# Designing a minibinder against a SWIM-type domain-containing protein

The target was a SWIM-type domain-containing protein.

Target sequence: MDSSIVSKIDKSRTYAEEKERVTITSLQASFDGNHNSYRVTFGEAGWNCQCHYFDTRGICSHTMALERILEGMLVEQARPATTV

Starting binder: SLTYEELQEIVEIFLFLVLDNSDDPKLINLAINLYYELFAMKRRGEEHKVEEFAKKLEKAKKIFKEYLKKKAQ

A model of the two together, with the target as the first chain:
């Protein structure tokens, strides 16, 4: 096997473990829920999901799940510190 | 002492309690913002600031408790 090929394969495995190298600025995904599939998007305005819960609340289990799956890879949203 | 993971669970429970029991957009936004702030805190390597965050969460819980009392009247 060509040593250049082996080196490229090894590099790809190393990169796959280094999630911080990736910054996702926007995405679209299909999320299969228990009863329906939902289009979920992330972008400059933050998350959006087609599910009714998101439509009424502005967050849902689907966007929360993706936040966990993609932890450390999403571009940071401009957000003022929460005050109480 | 409180860990980041324990705080995350508490914040998620609080978030869904608010979302399921309030239509007040200010209270909903407060809970959502606390949730996102927790992820931002971890992203910045600030997991050691859990006690400072927990104080903010306790104030938010008081706001929610007051809302529930007023709603019950």

All structures and binding effects here were computed, and would need experiments to confirm them.

Trial 1. The binder's glutamate 12 was changed to aspartate and tyrosine 35 to tryptophan. Glu12 had touched target Met64 and formed a salt bridge with Arg68, while Tyr35 lay against target Ile59 and Met64. Predicted binding was stronger, and this design became the incumbent, the base for further substitutions. Asp12 kept only the salt bridge, and Trp35 met target Met64 and Glu67. The larger ring may have covered that helix better, though neither substitution was tested alone.

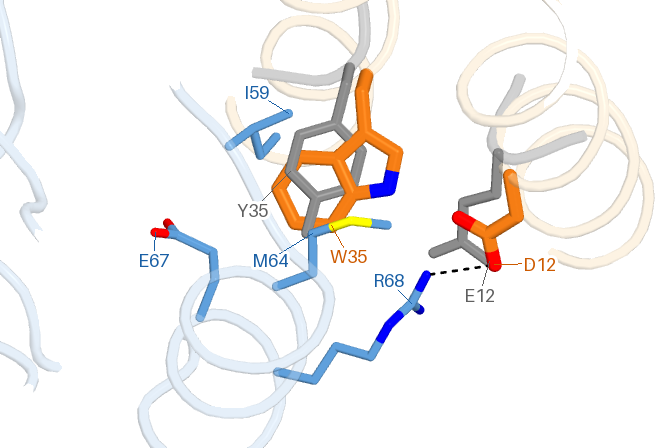
Glutamate 12 to aspartate and tyrosine 35 to tryptophan, with old side chains gray, new ones orange, and target Ile59, Met64, Glu67 and Arg68 blue. Dashes in these pictures mark polar contacts in a single prediction; the text goes by what most predictions agree on, which may be fewer bonds.

Trial 2. Binder tyrosine 36 went to glutamine and arginine 43 to tyrosine. Tyr36 had contacted target Trp47, Ile59, Glu67 and Arg79, and Arg43 had rested against target Glu76. Predicted affinity decreased sharply. The binder could not be placed reliably, leaving no new contacts to interpret. Losing a ring that spanned so much of the site was a plausible cause, but Tyr43 may have contributed.

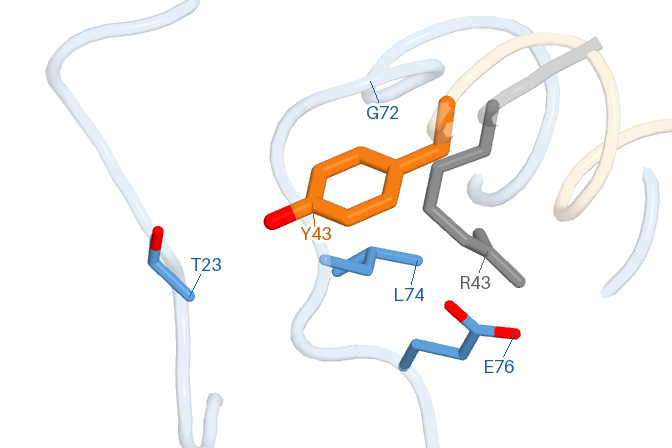
Arginine 43 to tyrosine, with target Gly72, Leu74 and Glu76.

Trial 3. This binder combined phenylalanine 16 to methionine, leucine 17 to histidine and phenylalanine 39 to tryptophan. Phe16 had touched target Tyr53 and Met64, Leu17 had no consistent partner, and Phe39 lay along target Glu67, Arg68 and Glu71. The modelled interaction got much weaker. Trp39 kept the same neighbours, but Met16 made no lasting contact, and binder Asp20 lost its hydrogen bond to target Tyr53. That pattern suggested position 16 as the problem, without isolating it.

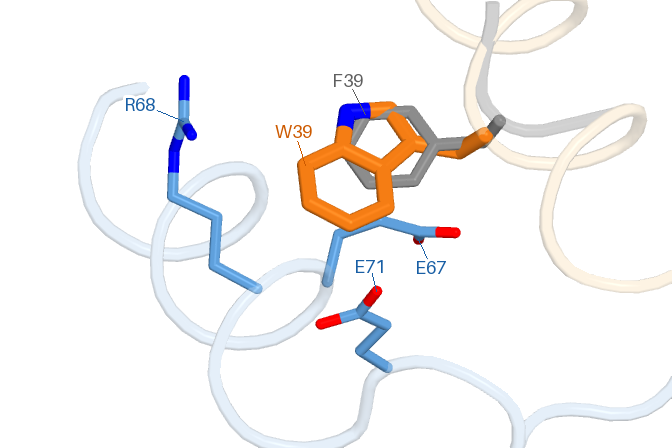
Phenylalanine 39 to tryptophan, with target Glu67, Arg68 and Glu71.

Trial 4. The binder's isoleucine 32, which touched target Ile59, was changed to glutamate, and arginine 43, beside target Glu76, to glutamine. The design came out far behind in the prediction. Glu32 still met Ile59, while Gln43 only grazed target Leu74 and Glu76. Pressing a charged group against a hydrophobic side chain was probably costly, although the substitutions could not be judged separately.

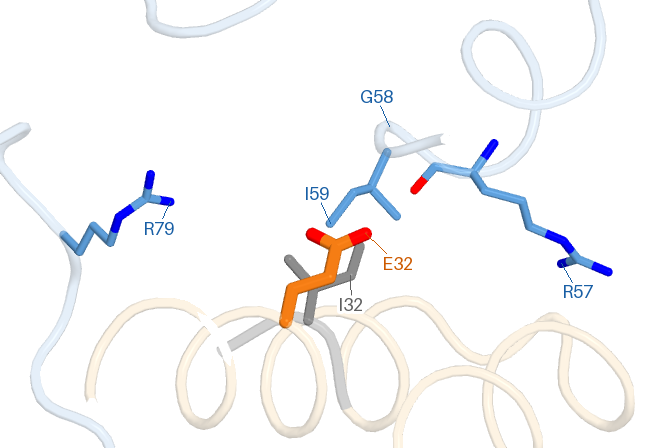
Isoleucine 32 to glutamate, with target Arg57, Ile59 and Arg79.

Trial 5. Aspartate 23, a binder loop residue salt-bridged to target Arg57, was changed to asparagine. Predicted binding was about the same, and the incumbent stayed. Asn23 made a hydrogen bond to the same arginine, suggesting that a neutral polar partner could do the job.

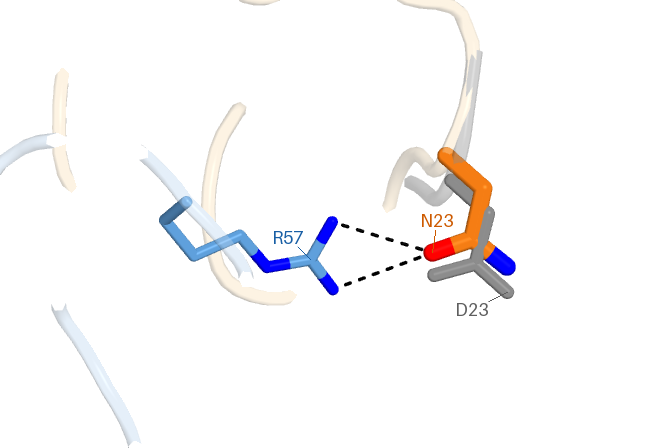
Aspartate 23 to asparagine, beside target Arg57.

Trial 6. Binder leucine 19 went to arginine, asparagine 33 to histidine and phenylalanine 39 to methionine. Leu19 had nestled among target Tyr53, Arg57 and Ile59, with a backbone hydrogen bond to Arg57. Asn33 had brushed target Arg79 and Thr82, and Phe39 had covered target Glu67, Arg68 and Glu71. Predicted binding was far weaker, and no dependable bound arrangement emerged. One possible cause was the positive charge introduced at position 19, beside the target's own arginine.

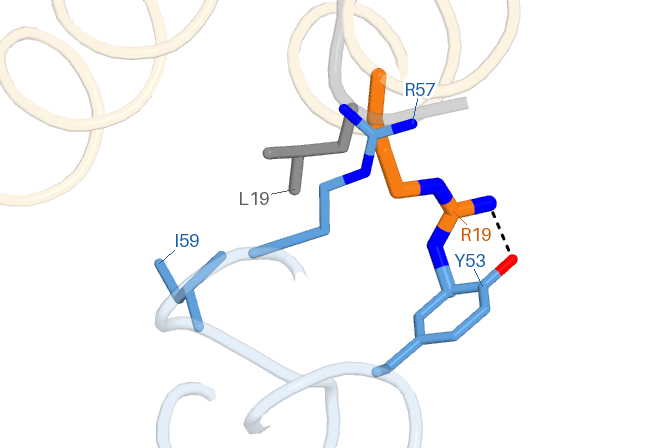
Leucine 19 to arginine, with target Tyr53, Arg57 and Ile59.

Trial 7. The only substitution was binder leucine 19 to tyrosine, at the spot bordered by target Tyr53, Arg57 and Ile59. There was a large decrease in predicted affinity. The binder's position became uncertain, so contacts offered no explanation. A longer, rigid ring with a polar tip may not have fitted where leucine did.

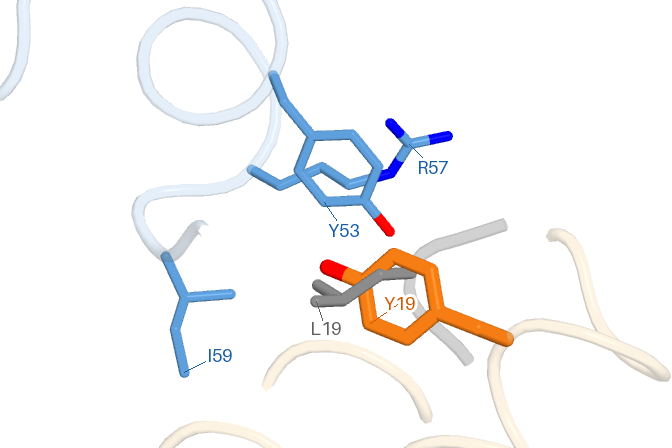
Leucine 19 to tyrosine, with target Tyr53, Arg57 and Ile59.

Trial 8. The binder's phenylalanine 39, lying along target Glu67, Arg68 and Glu71, was changed to lysine. The modelled interaction was essentially unchanged, and the substitution was not kept. Lys39 touched only Glu67. Nearby, binder Tyr36 let go of that glutamate, while Trp35 reached target Ile59 and binder Asn33 hydrogen-bonded to target Arg79. The ring at 39 appeared dispensable, perhaps because its neighbours compensated.

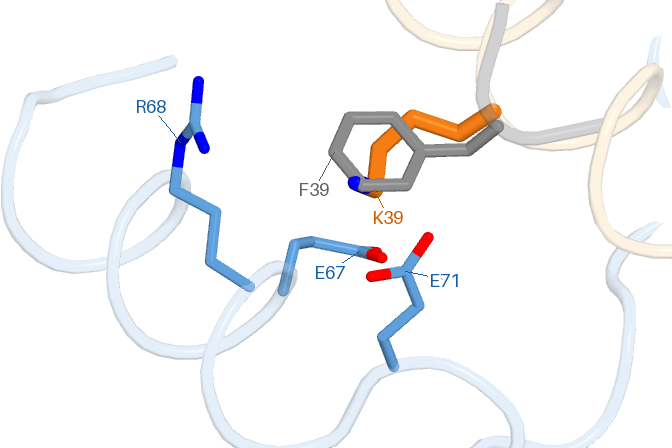
Phenylalanine 39 to lysine, with target Glu67, Arg68 and Glu71.

Trial 9. This binder carried leucine 19 to isoleucine, tyrosine 36 to leucine and phenylalanine 39 to leucine. The old residues had covered, respectively, the target's Tyr53 patch, the surface around Trp47 and Arg79, and the stretch from Glu67 to Glu71. In the prediction it came out far behind, with no trustworthy placement on the target. All the replacements were hydrophobic, so shape probably mattered, most plausibly at 19 or 36, since 39 had tolerated lysine.

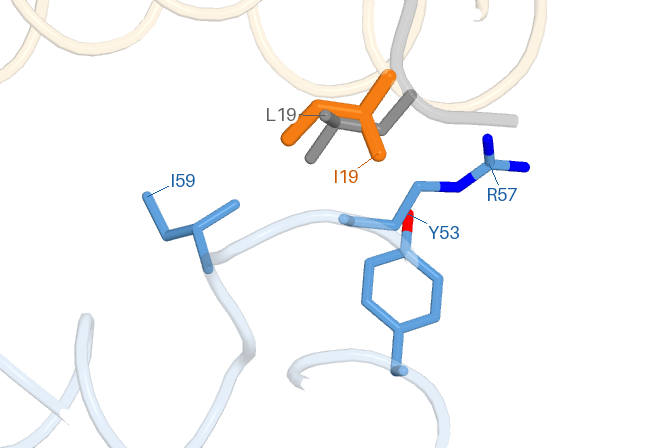
Leucine 19 to isoleucine, with target Tyr53, Arg57 and Ile59.

Trial 10. Binder tryptophan 35, resting on target Met64 and Glu67, was changed to phenylalanine. Predicted binding was weaker, so tryptophan remained. Phe35 kept both partners and also reached target Ile59, so the contacts alone did not explain the result. Tryptophan's broader ring may have fitted the surface more closely.

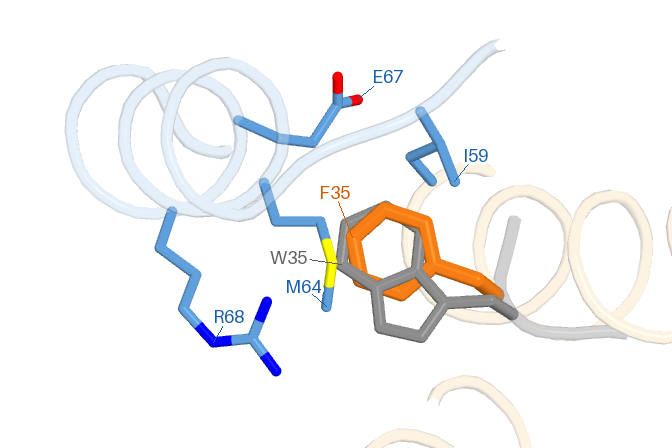
Tryptophan 35 to phenylalanine, with target Ile59, Met64 and Glu67.

Trial 11. The binder's glutamate 37, hydrogen-bonded to target Thr82, was changed to aspartate. Predicted affinity increased, making this the incumbent. Asp37 kept the hydrogen bond and added a salt bridge to target Arg79, although binder Lys56 lost its bond to the backbone of target Thr82. The shorter side chain likely held its negative charge where both loop residues could reach it.

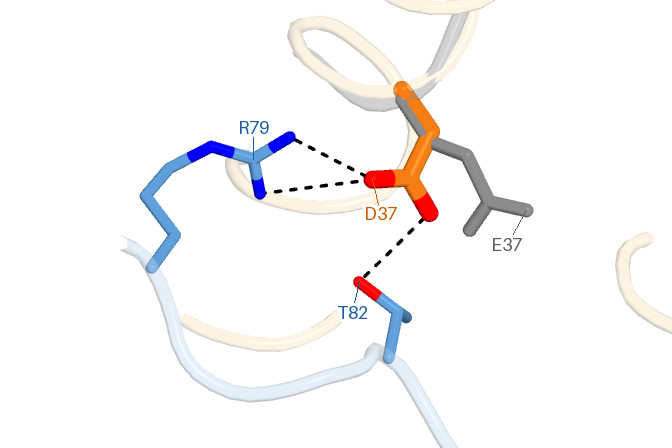
Glutamate 37 to aspartate, with target Arg79 and Thr82.

Trial 12. Binder asparagine 33 went to tyrosine, lysine 56 to glutamine and isoleucine 63 to glutamine. Asn33 had contacted target Thr82, while Lys56 and, faintly, Ile63 had touched target Val84. The modelled interaction got far weaker. Tyr33 settled against target Arg79 and Pro80, and neither glutamine held a contact. On the binder's first helix, Phe16 lost target Tyr53 and Met64, and Leu19 also lost Tyr53. Together the substitutions may have shifted the binder off that hydrophobic patch.

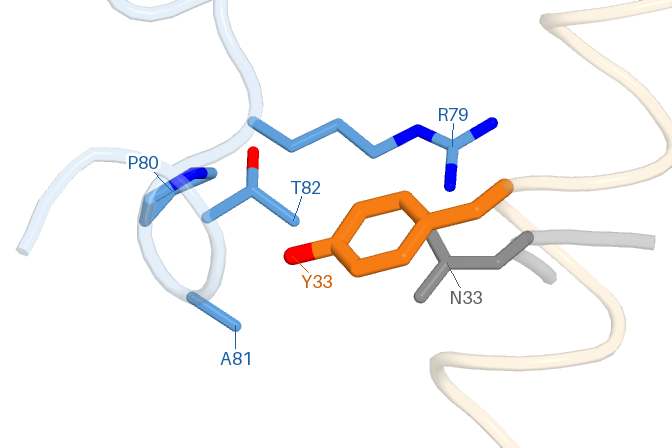
Asparagine 33 to tyrosine, with target Arg79, Pro80 and Thr82.

Trial 13. Isoleucine 63, on the binder's third helix and just within reach of target Val84, was changed to aspartate. The design came out behind in the prediction. Asp63 had no stable partner, and binder Asn33 lost touch with target Thr82. Such small contact changes explained little, though the new charge may have unsettled the target's tail.

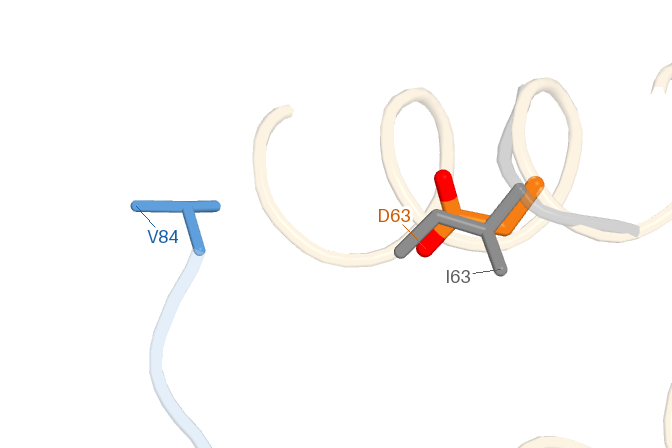
Isoleucine 63 to aspartate, with target Val84.

Trial 14. The binder's arginine 43, which leaned on target Glu76, was changed to lysine. Predicted affinity held roughly level, and the incumbent was retained. Lys43 instead hydrogen-bonded to the backbone of target Leu74, apparently exchanging one loop contact for another of similar value.

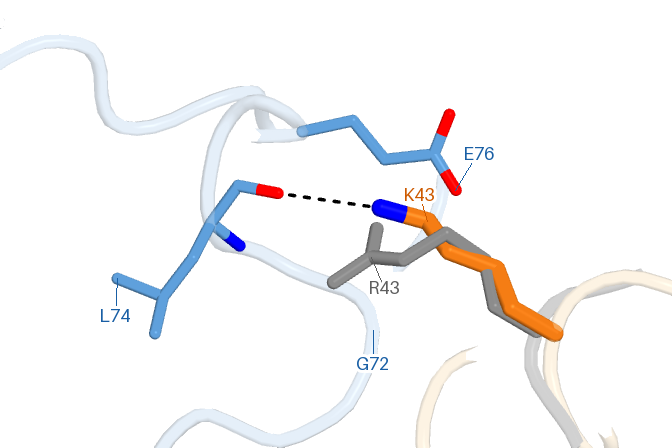
Arginine 43 to lysine, with target Gly72, Leu74 and Glu76.

Trial 15. This binder combined lysine 42 to threonine, arginine 44 to lysine and isoleucine 63 to aspartate. Lys42 and Arg44 had formed salt bridges with target Glu71 and Glu76, respectively, and Ile63 had grazed target Val84. Predicted binding was much weaker. Thr42 hydrogen-bonded to Glu71, but Lys44 and Asp63 had no regular partners. Binder Leu34 and Asp37 also lost target Thr82, as new contacts formed with target Gln77 and Pro80. The missing salt bridges probably added to the cost already seen for Asp63.

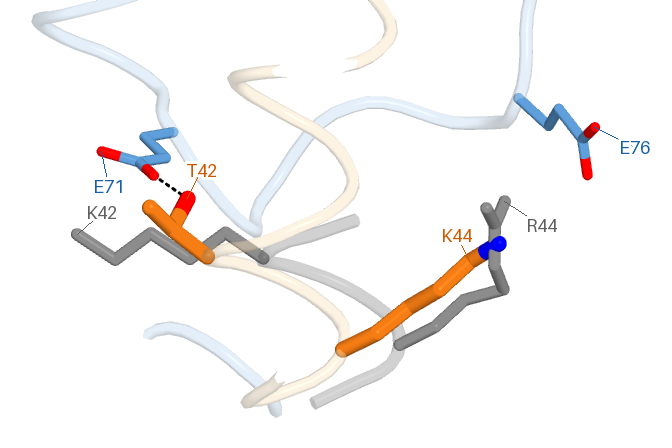
Lysine 42 to threonine and arginine 44 to lysine, with target Glu71 and Glu76.

Trial 16. Binder phenylalanine 16, seated against target Tyr53 and Met64, was changed to histidine. Predicted affinity decreased steeply. His16 made no persistent contact, binder Leu15 lost target Met64, and binder Leu19 lost target Tyr53 and Ile59. New hydrogen bonds elsewhere did not make up the difference. The smaller, more polar ring seemed unable to hold this hydrophobic cluster together, consistent with the contacts lost under methionine.

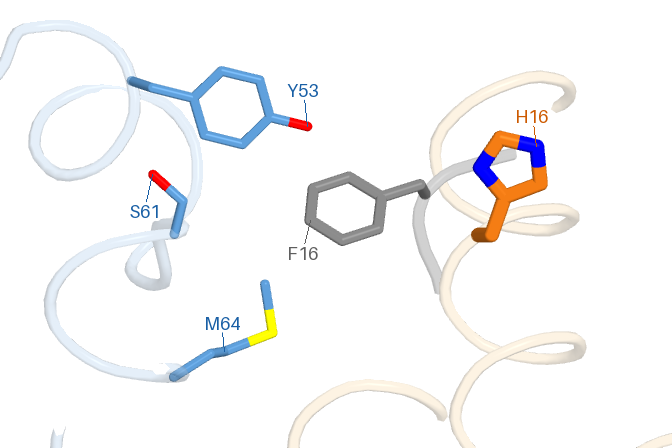
Phenylalanine 16 to histidine, with target Tyr53, Ser61 and Met64.

Trial 17. Binder phenylalanine 39 went to methionine, arginine 43 to asparagine and lysine 56 to methionine. Phe39 had touched target Glu67, Arg68 and Glu71, while Arg43 and Lys56 had met target Glu76 and Val84, respectively. The design came out ahead in the prediction and became the incumbent. Met39 kept Glu67, Asn43 hydrogen-bonded to the backbone of target Gly72, and Met56 lay across target Thr82 and Val84. Binder Tyr36 also picked up target Ile59. Nonpolar packing against the tail and the new backbone bond may both have helped, but no substitution could be credited alone.

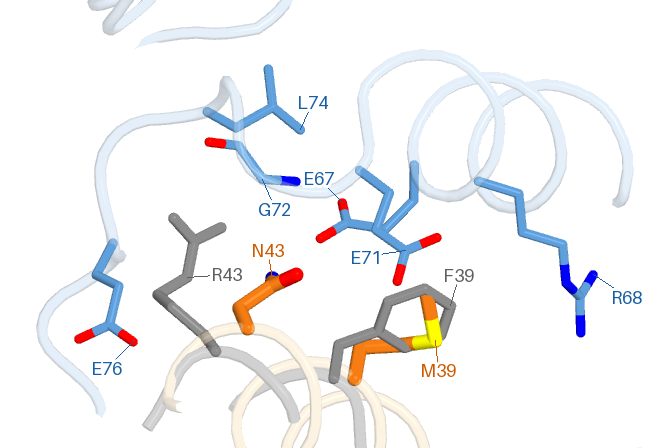
Phenylalanine 39 to methionine and arginine 43 to asparagine, with target Glu67, Glu71, Gly72 and Glu76.

The design from trial 17 was the best overall, with far stronger predicted binding than the starting binder. It carried forward Asp12, Trp35, Asp37, Met39, Asn43 and Met56.

Final binder: SLTYEELQEIVDIFLFLVLDNSDDPKLINLAINLWYDLMAMKNRGEEHKVEEFAKMLEKAKKIFKEYLKKKAQ

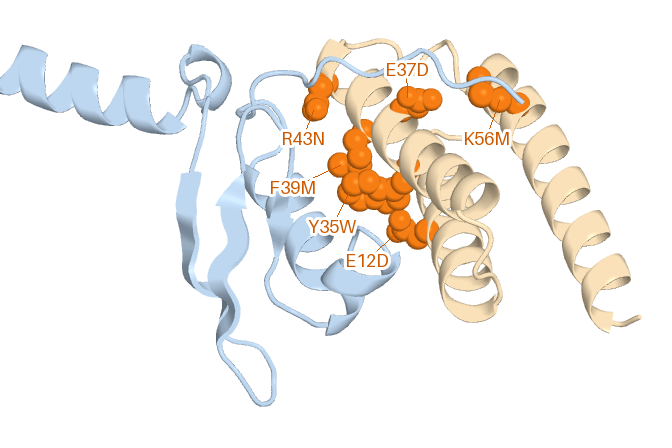
The final complex, with the target pale blue, the binder pale orange, and side chains that differ from the start as orange spheres.

For this target, the predictions favored a closely fitted hydrophobic centre over its Tyr53, Ile59 and Met64. The clearest evidence was for the binder's Phe16 and Leu19, and for tryptophan over phenylalanine at 35. Binder Ile32 and Tyr36, the latter reaching target Trp47, also looked important, though they were changed only in combinations.

Around that centre, the favored binder matched the target's charges: Asp12 with target Arg68, Asp37 with Arg79, Lys42 with Glu71 and Arg44 with Glu76. Its Met56 offered a nonpolar surface to the target's tail. There was more freedom at binder position 23, which accepted asparagine, and at 39 and 43, which each accepted lysine.

The predictions argued against histidine at binder position 16, tyrosine at 19 and aspartate at 63. Less directly, they discouraged a charge at 32, removing the ring at 36, and giving up the salt bridges at 42 and 44.